Q: How does a binder cover a site that mixes greasy helical side chains with a cluster of glutamates? The target is a bacterial gamma-glutamylcyclotransferase AIG2-like domain-containing protein, and the binder is a nanobody.

Target sequence: MQHYLFVYGTLRQNANHPMHQLLAEHSCFGAMARYQARLYQVDYYPGAVPSNNSADQVVGELYQLIQPELLLPALDNYEECSPQFAQPHEYRREQQSVMLENGNSVVAWVYVYNRSTKGLTLIQSGDFLADKIAQ

Starting nanobody: EVQLVESGGGVVQPGGSLRLSCAASGFTSDDSFMSWVRQAPGKGPEWVSSIFWDGVLKLYADSVKGRFTISRDNSKNTLYLQMNSLRPEDTALYYCARDLLTKKGRRFDYSSQGTLVTVSS

The two are predicted to dock like this:
């Protein structure tokens, strides 16, 4: 069974987090992708919440996982949604449909924000790294 | 009652090798990293390397990539650091720790006291 992971925040290639090293070493970069969702600034890291509005788009990266059974437990721990963390978790890992630039859809694992977005700032661009590059 | 006890430090010439060990007791295998951290005289702690509980997923600081190898033996509940091509700047107190590495940062909830590594002619 092929496993894909869509990442939109601190796990992205240019977010400069050491956990990306593990992702890069245990996967193949597949493509840039979009996820129909709203992107919020949670803290120094973002959270995406699925949306029924097609104008709501989150920019991210799709990776084909080489050894999902080794990598996903470490990523669940990184996202604080593994069993050792108290419920309710801030994120949940779900399979979601993401759209490639060619118009094809792929089912991928996504760490979806699992708490209220009340009071959180919307990242209007839907692209966590675009706002960090801006002067 | 968690204990981490390290050993293997000593004095070595530049270019030499040392192998550090860290024996853990009082906790079961979990979904966390174990890490080596070093502190050189007059400096703050510097993360060196991490290994996930599965023994396969590994991380290295840029300063040690290609020279140091982290490993673990879960049957002995022991963490290792093989240090090759040692340089004077590797001189430090080395300790092991359980590393809660999450998107919120690196937090050590247990650590050992440390073993001194001195690299000098």
């Amino acid at each position: 069974m092929q496993h894909y992971l869509f990442v939109y925040g601190t796990l992205r290639q240019n977010a400069n987090h050491p956990m990306h090293q593990l992702l890069a070493e245990h996967s193949c970069f597949g493509a840039m992708a979009r996820y129909q969702a709203r992107l919020y600034q949670v803290d120094y890291y973002p959270g995406a919440v699925p949306s029924n509005n097609s104008a709501d788009q989150v920019v991210g990266e799709l990776y084909q996982l080489i050894q999902p059974e080794l990598l996903l437990p470490a990523l669940d721990n990184y996202e604080e949604c593994s069993p050792q963390f108290a419920q309710p978790h801030e994120y949940r890992r779900e399979q979601q449909s993401v759209m490639l630039e060619n118009g094809n859809s792929v089912v991928a694992w996504v760490y979806v924000y699992n708490r209220s977005t009340k009071g959180l700032t919307l990242i209007q661009s839907g692209d966590f790294l675009a706002d960090k590059i801006a002067q | 009652e968690v204990q981490l006890v390290e050993s293997g430090g000593g004095v070595v010439q530049p270019g030499g090798s040392l192998r550090l060990s860290c024996a853990a007791s009082g906790f079961t295998s979990d979904d966390s990293f174990m890490s080596w951290v070093r502190q050189a005289p007059g400096k703050g702690p510097e993360w060196v390397s991490s290994i996930f509980w599965d023994g396969v997923l590994k991380l290295y600081a840029d300063s040690v990539k290609g020279r140091f190898t982290i490993s673990r033996d879960n049957s002995k509940n022991t963490l290792y650091l093989q240090m090759n091509s040692l340089r004077p700047e590797d001189t430090a107190l080395y300790y092991c720790a359980r590393d809660l590495l999450t998107k919120k940062g690196r937090r050590f909830d247990y650590s050992s006291q440390g073993t001194l590594v001195t690299v000098s002619s």

A: It has to bury nonpolar surface while leaving charged groups with partners or water. All the structures here are models, and the effects on binding are estimates that no experiment has tested. Numbering is sequential along each chain and follows no antibody scheme.

At the start, binder Phe33, Phe52, Leu57 and Leu59 lie against the target's helices, while binder Thr102, Lys103 and Lys104 meet the glutamates.

Q: What does L101Y do to the starting nanobody?

A: Predicted affinity is higher, and this candidate becomes the running best. Leucine touches only target Met19, whereas tyrosine also reaches His17, so the broader ring plausibly covers this patch better. The pose shifts too, bringing binder Phe52 onto target Leu22 as binder Phe33 leaves it.

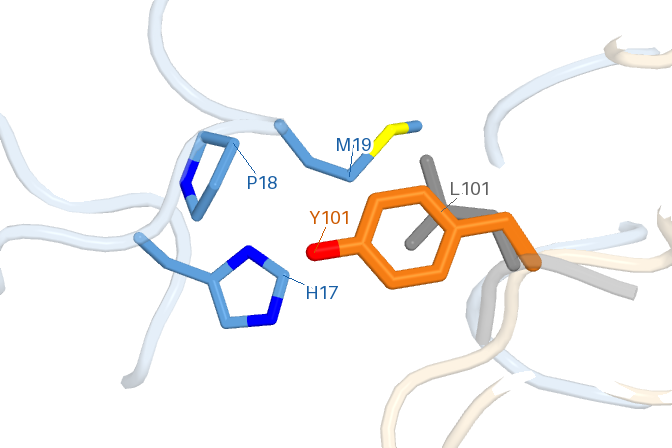
L101Y beside target His17, Pro18 and Met19, with the old side chain gray, the new one orange and target residues blue. Only one of the repeated predictions is pictured each time, with dashes for its possible hydrogen bonds; only those that persist from model to model count as bonds in the text.

Q: With Tyr101 in the binder, what about D109F?

A: The prediction is about level, so Asp109 stays. The aspartate only grazes target Gln84, and phenylalanine finds no lasting partner, which suggests a position at the margin of the interface.

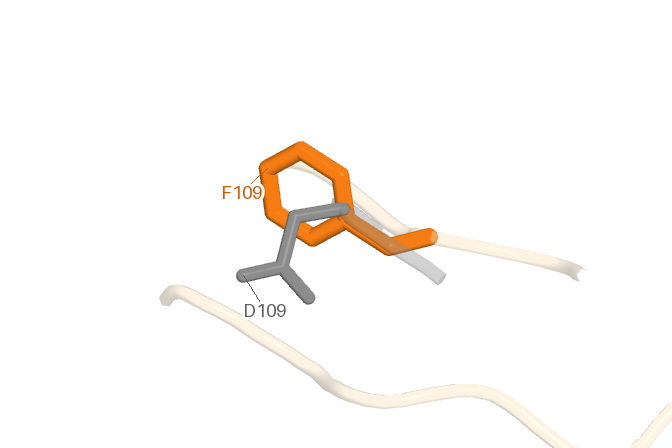
D109F, with the old binder laid onto the new pose and no target residue close enough to draw.

Q: How does K103M fare?

A: The modelled interaction gets weaker, and lysine is kept. Methionine preserves the backbone hydrogen bonds to target Tyr44 and Tyr78 and the packing against Tyr45, Tyr78, Glu79 and Tyr91. It cannot form lysine's salt bridge with Glu79, so the missing charge is the likely cost, although the pose also moves.

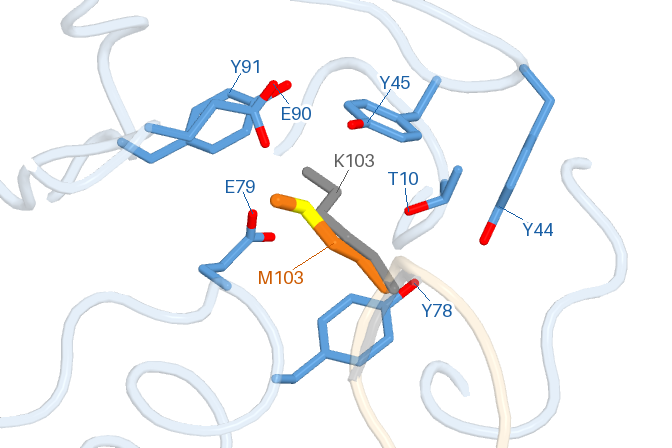
K103M among target Tyr44, Tyr45, Tyr78, Glu79 and Tyr91.

Q: And R107Q?

A: Predicted affinity hardly changes, and arginine remains. Its salt bridge with target Glu80 becomes a hydrogen bond from glutamine. Binder Lys104 already pairs with that glutamate, which may make further charge dispensable.

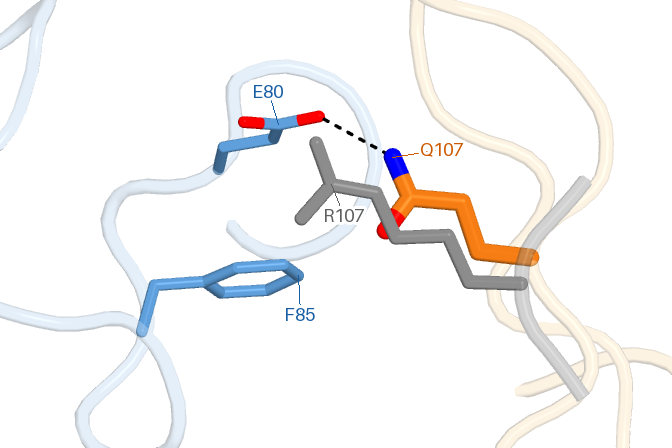
R107Q near target Glu80 and Phe85.

Q: What happens with L59I?

A: It roughly ties with the running best in the prediction and is set aside. Leucine rests on target Pro18, while isoleucine lies against Gln21 and Leu22, apparently an even trade along the same helix.

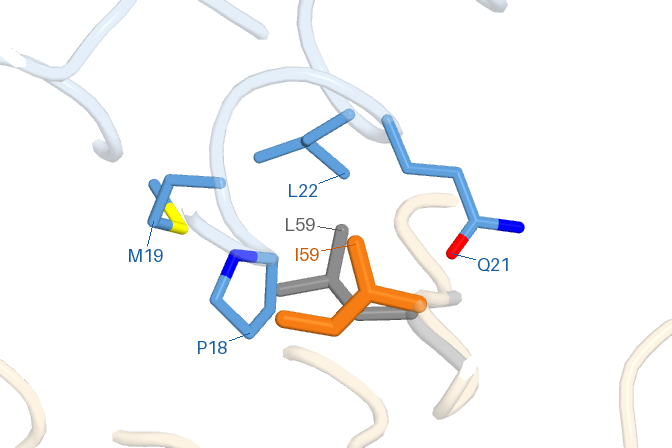
L59I near target Pro18, Met19, Gln21 and Leu22, with the old binder laid onto the new pose.

Q: Y101F removes a hydroxyl. What follows?

A: The modelled interaction is about as strong, and tyrosine stays. In a shifted pose, phenylalanine still covers target His17 and Met19 and adds Pro18. The ring seems to matter more than its hydroxyl.

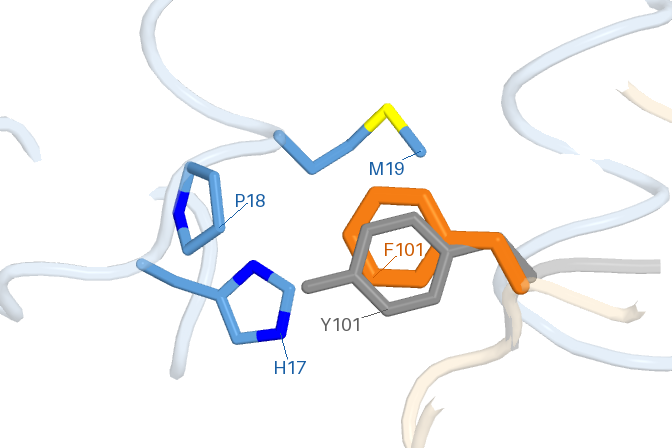
Y101F against target His17, Pro18 and Met19.

Q: What does V56I do?

A: It makes no clear difference to predicted affinity, so valine is retained. Both side chains merely brush target Glu25, and the extra carbon finds nothing new.

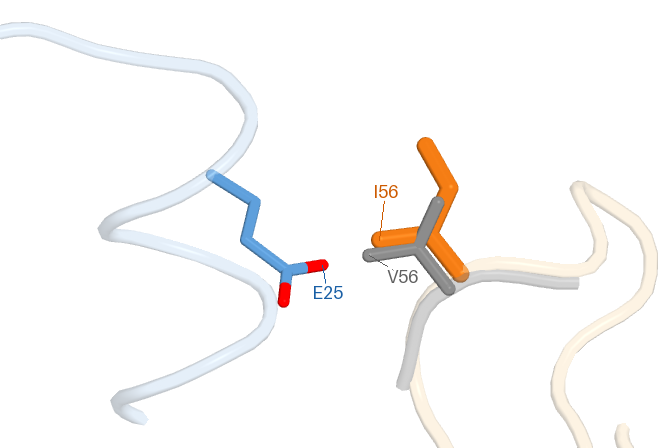
V56I beside target Glu25.

Q: And V56Y, at the same position?

A: This candidate comes out level in the prediction and is not carried forward. Where valine skims target Glu25, tyrosine lies against His26 and Leu70 and hydrogen-bonds to Gln67. However, the pose shifts and contacts are exchanged elsewhere, with binder Phe52 leaving target Leu22 for Pro73. Those exchanges may offset the local gain.

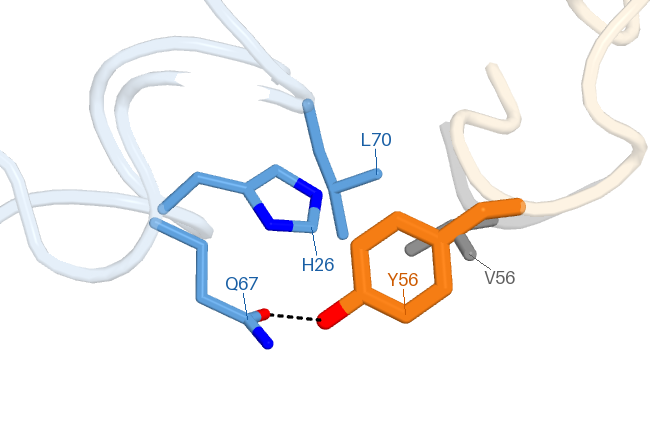
V56Y near target His26, Gln67 and Leu70, with the old binder laid onto the new pose.

Q: What about V56K?

A: It is expected to help, and Lys56 joins Tyr101 in the running best. Lysine settles against target His26, in place of valine's glancing contact with Glu25. Tyrosine reaches His26 too without benefit, so positive charge near an acidic residue may be the difference, though no salt bridge appears there.

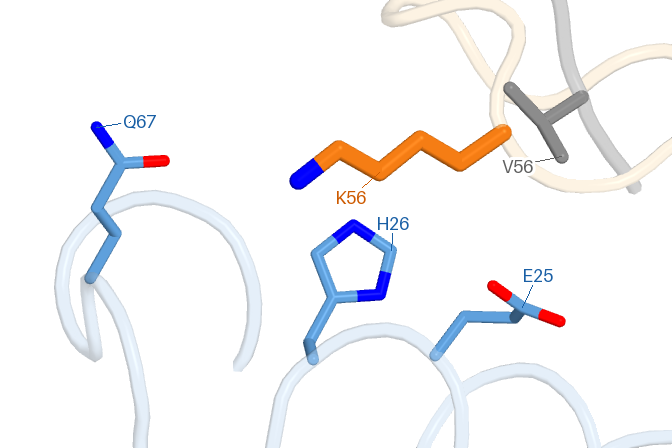
V56K with target Glu25, His26 and Gln67.

Q: How does Y101G compare with that running best?

A: It comes out behind in the prediction and is dropped. Glycine has no side chain to cover target His17 and Met19, and the pose moves. Lost packing is the simplest explanation, perhaps compounded by a more flexible loop.

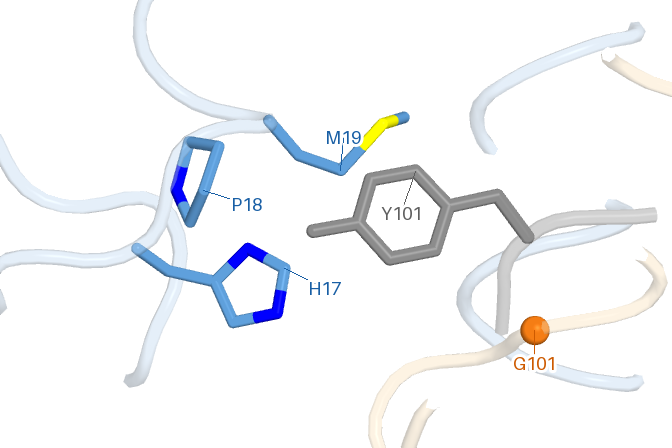
Y101G beside target His17, Pro18 and Met19.

Q: What is the effect of K56H?

A: Predicted affinity is lower, so lysine stays. Histidine gives up the packing on target His26 and only grazes Glu25. Being shorter and mostly neutral, it probably supplies neither lysine's reach nor its charge.

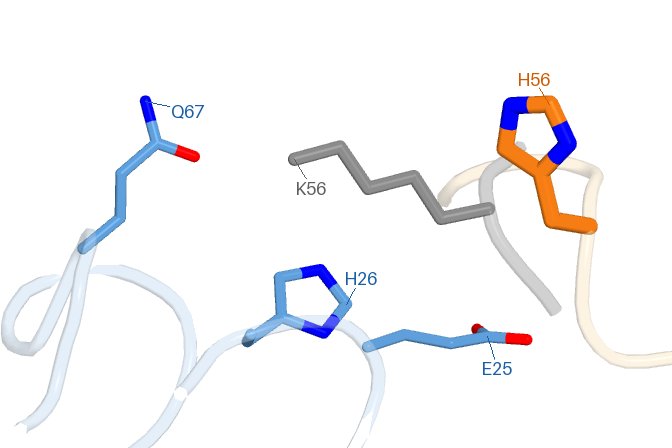
K56H near target Glu25, His26 and Gln67.

Q: Where does L100Q land?

A: Behind the running best in the prediction, so leucine is kept. Leucine sits against target Gln84, while glutamine makes only faint contact with Asn77 and Gln84. It seems to surrender packing without earning a hydrogen bond.

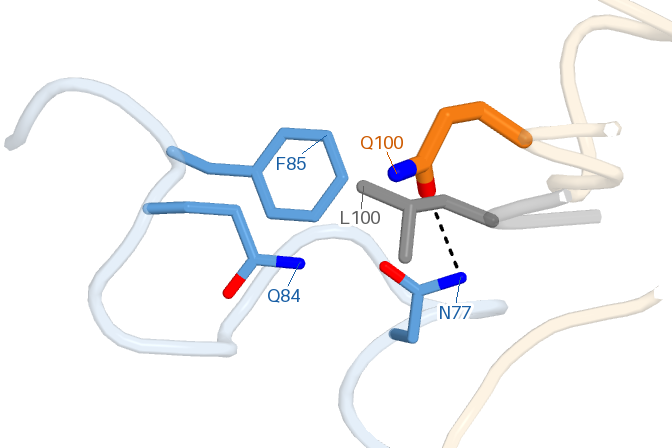
L100Q near target Asn77, Gln84 and Phe85.

Q: And L100T?

A: The modelled interaction holds about steady, and the running best is unchanged. Threonine leaves target Gln84 but nestles against Asn77 and Phe85. A small polar residue thus appears acceptable if it still packs.

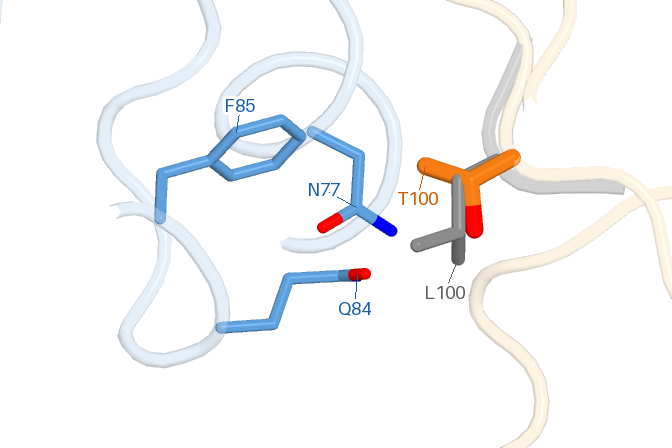
L100T with target Asn77, Gln84 and Phe85.

Q: What does T102I do?

A: Predicted affinity is far lower, and the mutation is discarded. Threonine fits against target Tyr78, Glu80 and Phe85 and hydrogen-bonds to Glu80. Isoleucine still touches Glu80 and Phe85 but loses both the bond and the Tyr78 contact. Replacing a hydroxyl with bulkier hydrocarbon beside a carboxylate probably explains the large penalty.

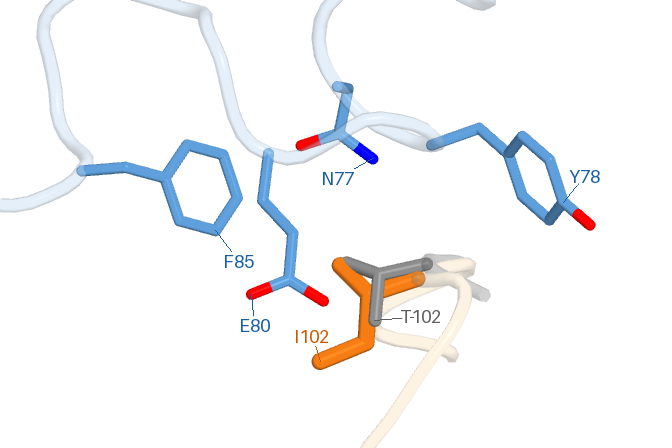
T102I among target Asn77, Tyr78, Glu80 and Phe85.

Q: How about L100Y?

A: It is expected neither to help nor to hurt, so leucine remains. Tyrosine keeps the contact with target Gln84 and adds Asn77, but the extra coverage seems to count for little on this polar surface.

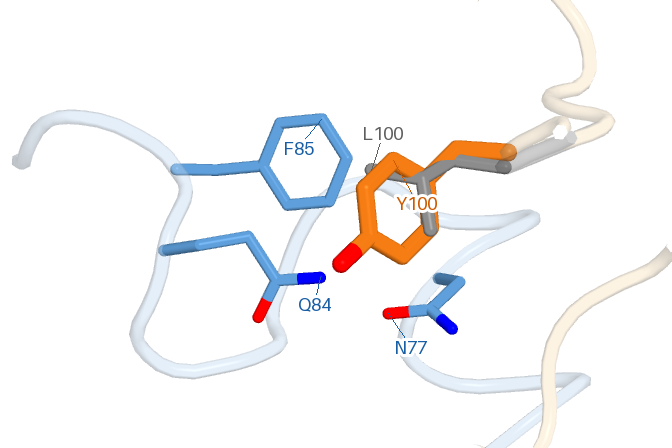
L100Y beside target Asn77, Gln84 and Phe85.

Q: What comes of Y101V?

A: The modelled interaction gets weaker, and tyrosine is retained. Valine holds on to target Met19 but misses His17, as the original leucine does. That supports the idea that spanning both takes a ring.

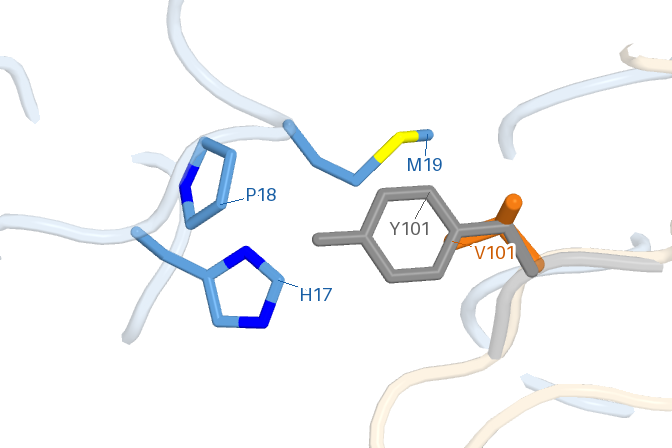
Y101V against target His17, Pro18 and Met19.

Q: And K56N?

A: This mutation is expected to hurt and is left out. Lysine's contact with target His26 disappears, and the short, neutral asparagine finds no stable replacement, again consistent with a role for length and charge.

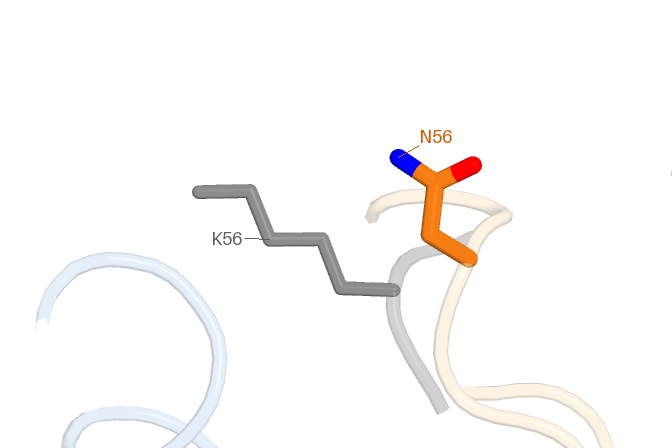
K56N, with the old binder laid onto the new pose and no target residue near enough to show.

Q: What does D31K change?

A: The candidate comes out ahead in the prediction and becomes the running best. Aspartate touches target Pro73 and has a backbone hydrogen bond with Asn77. Lysine instead lies against target Leu70, which binder Phe52 and Asp54 now contact too. Closer packing around that leucine may be responsible, and reversing the charge may also suit this acidic target.

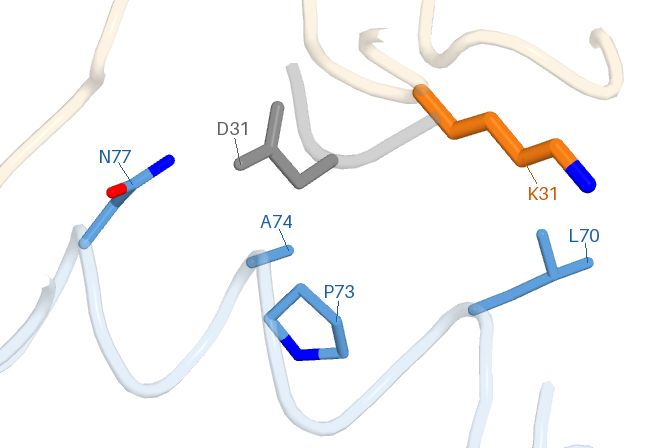
D31K near target Leu70, Pro73, Ala74 and Asn77.

Q: Which candidate ranks highest overall?

A: The one carrying D31K, V56K and L101Y. Its predicted affinity is far higher than the starting nanobody's, and its interface is modelled with confidence.

Its sequence is: EVQLVESGGGVVQPGGSLRLSCAASGFTSDKSFMSWVRQAPGKGPEWVSSIFWDGKLKLYADSVKGRFTISRDNSKNTLYLQMNSLRPEDTALYYCARDLYTKKGRRFDYSSQGTLVTVSS

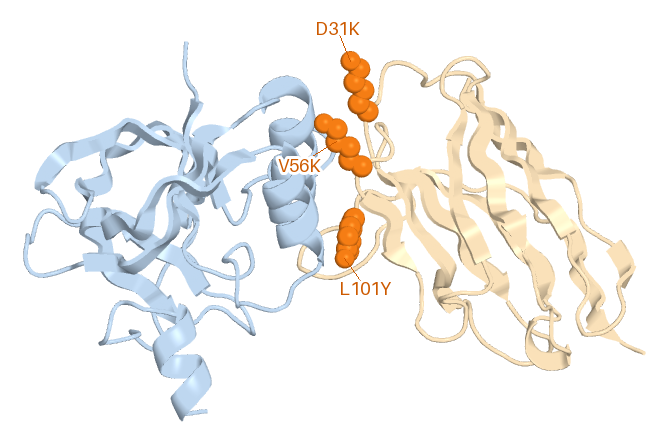
The whole final complex, with the target pale blue, the binder pale orange and the side chains from D31K, V56K and L101Y as orange spheres.

Q: So what does this target want from a binder?

A: At the acidic patch, the predictions favor well-placed polar partners: binder Thr102 hydrogen-bonding to target Glu80, and binder Lys103 pairing with target Glu79. Binder Lys104 bridges to target Glu80 and Glu90, though no mutation tests it.

Along the helices, they favor an aromatic ring at binder position 101 across target His17 and Met19, and lysines at binder positions 56 and 31 against target His26 and Leu70, respectively. Binder Phe33, Phe52 and Leu57, also unvaried, provide nonpolar cover for target Leu22. Binder positions 59, 107 and 109 tolerate the substitutions tried, and position 100 accepts different sizes as long as packing survives.

The predictions argue most strongly against swapping the binder's hydroxyl at 102 for hydrocarbon. They also disfavor removing the charge at 103, losing the ring at 101, or replacing Lys56 with a shorter, neutral residue.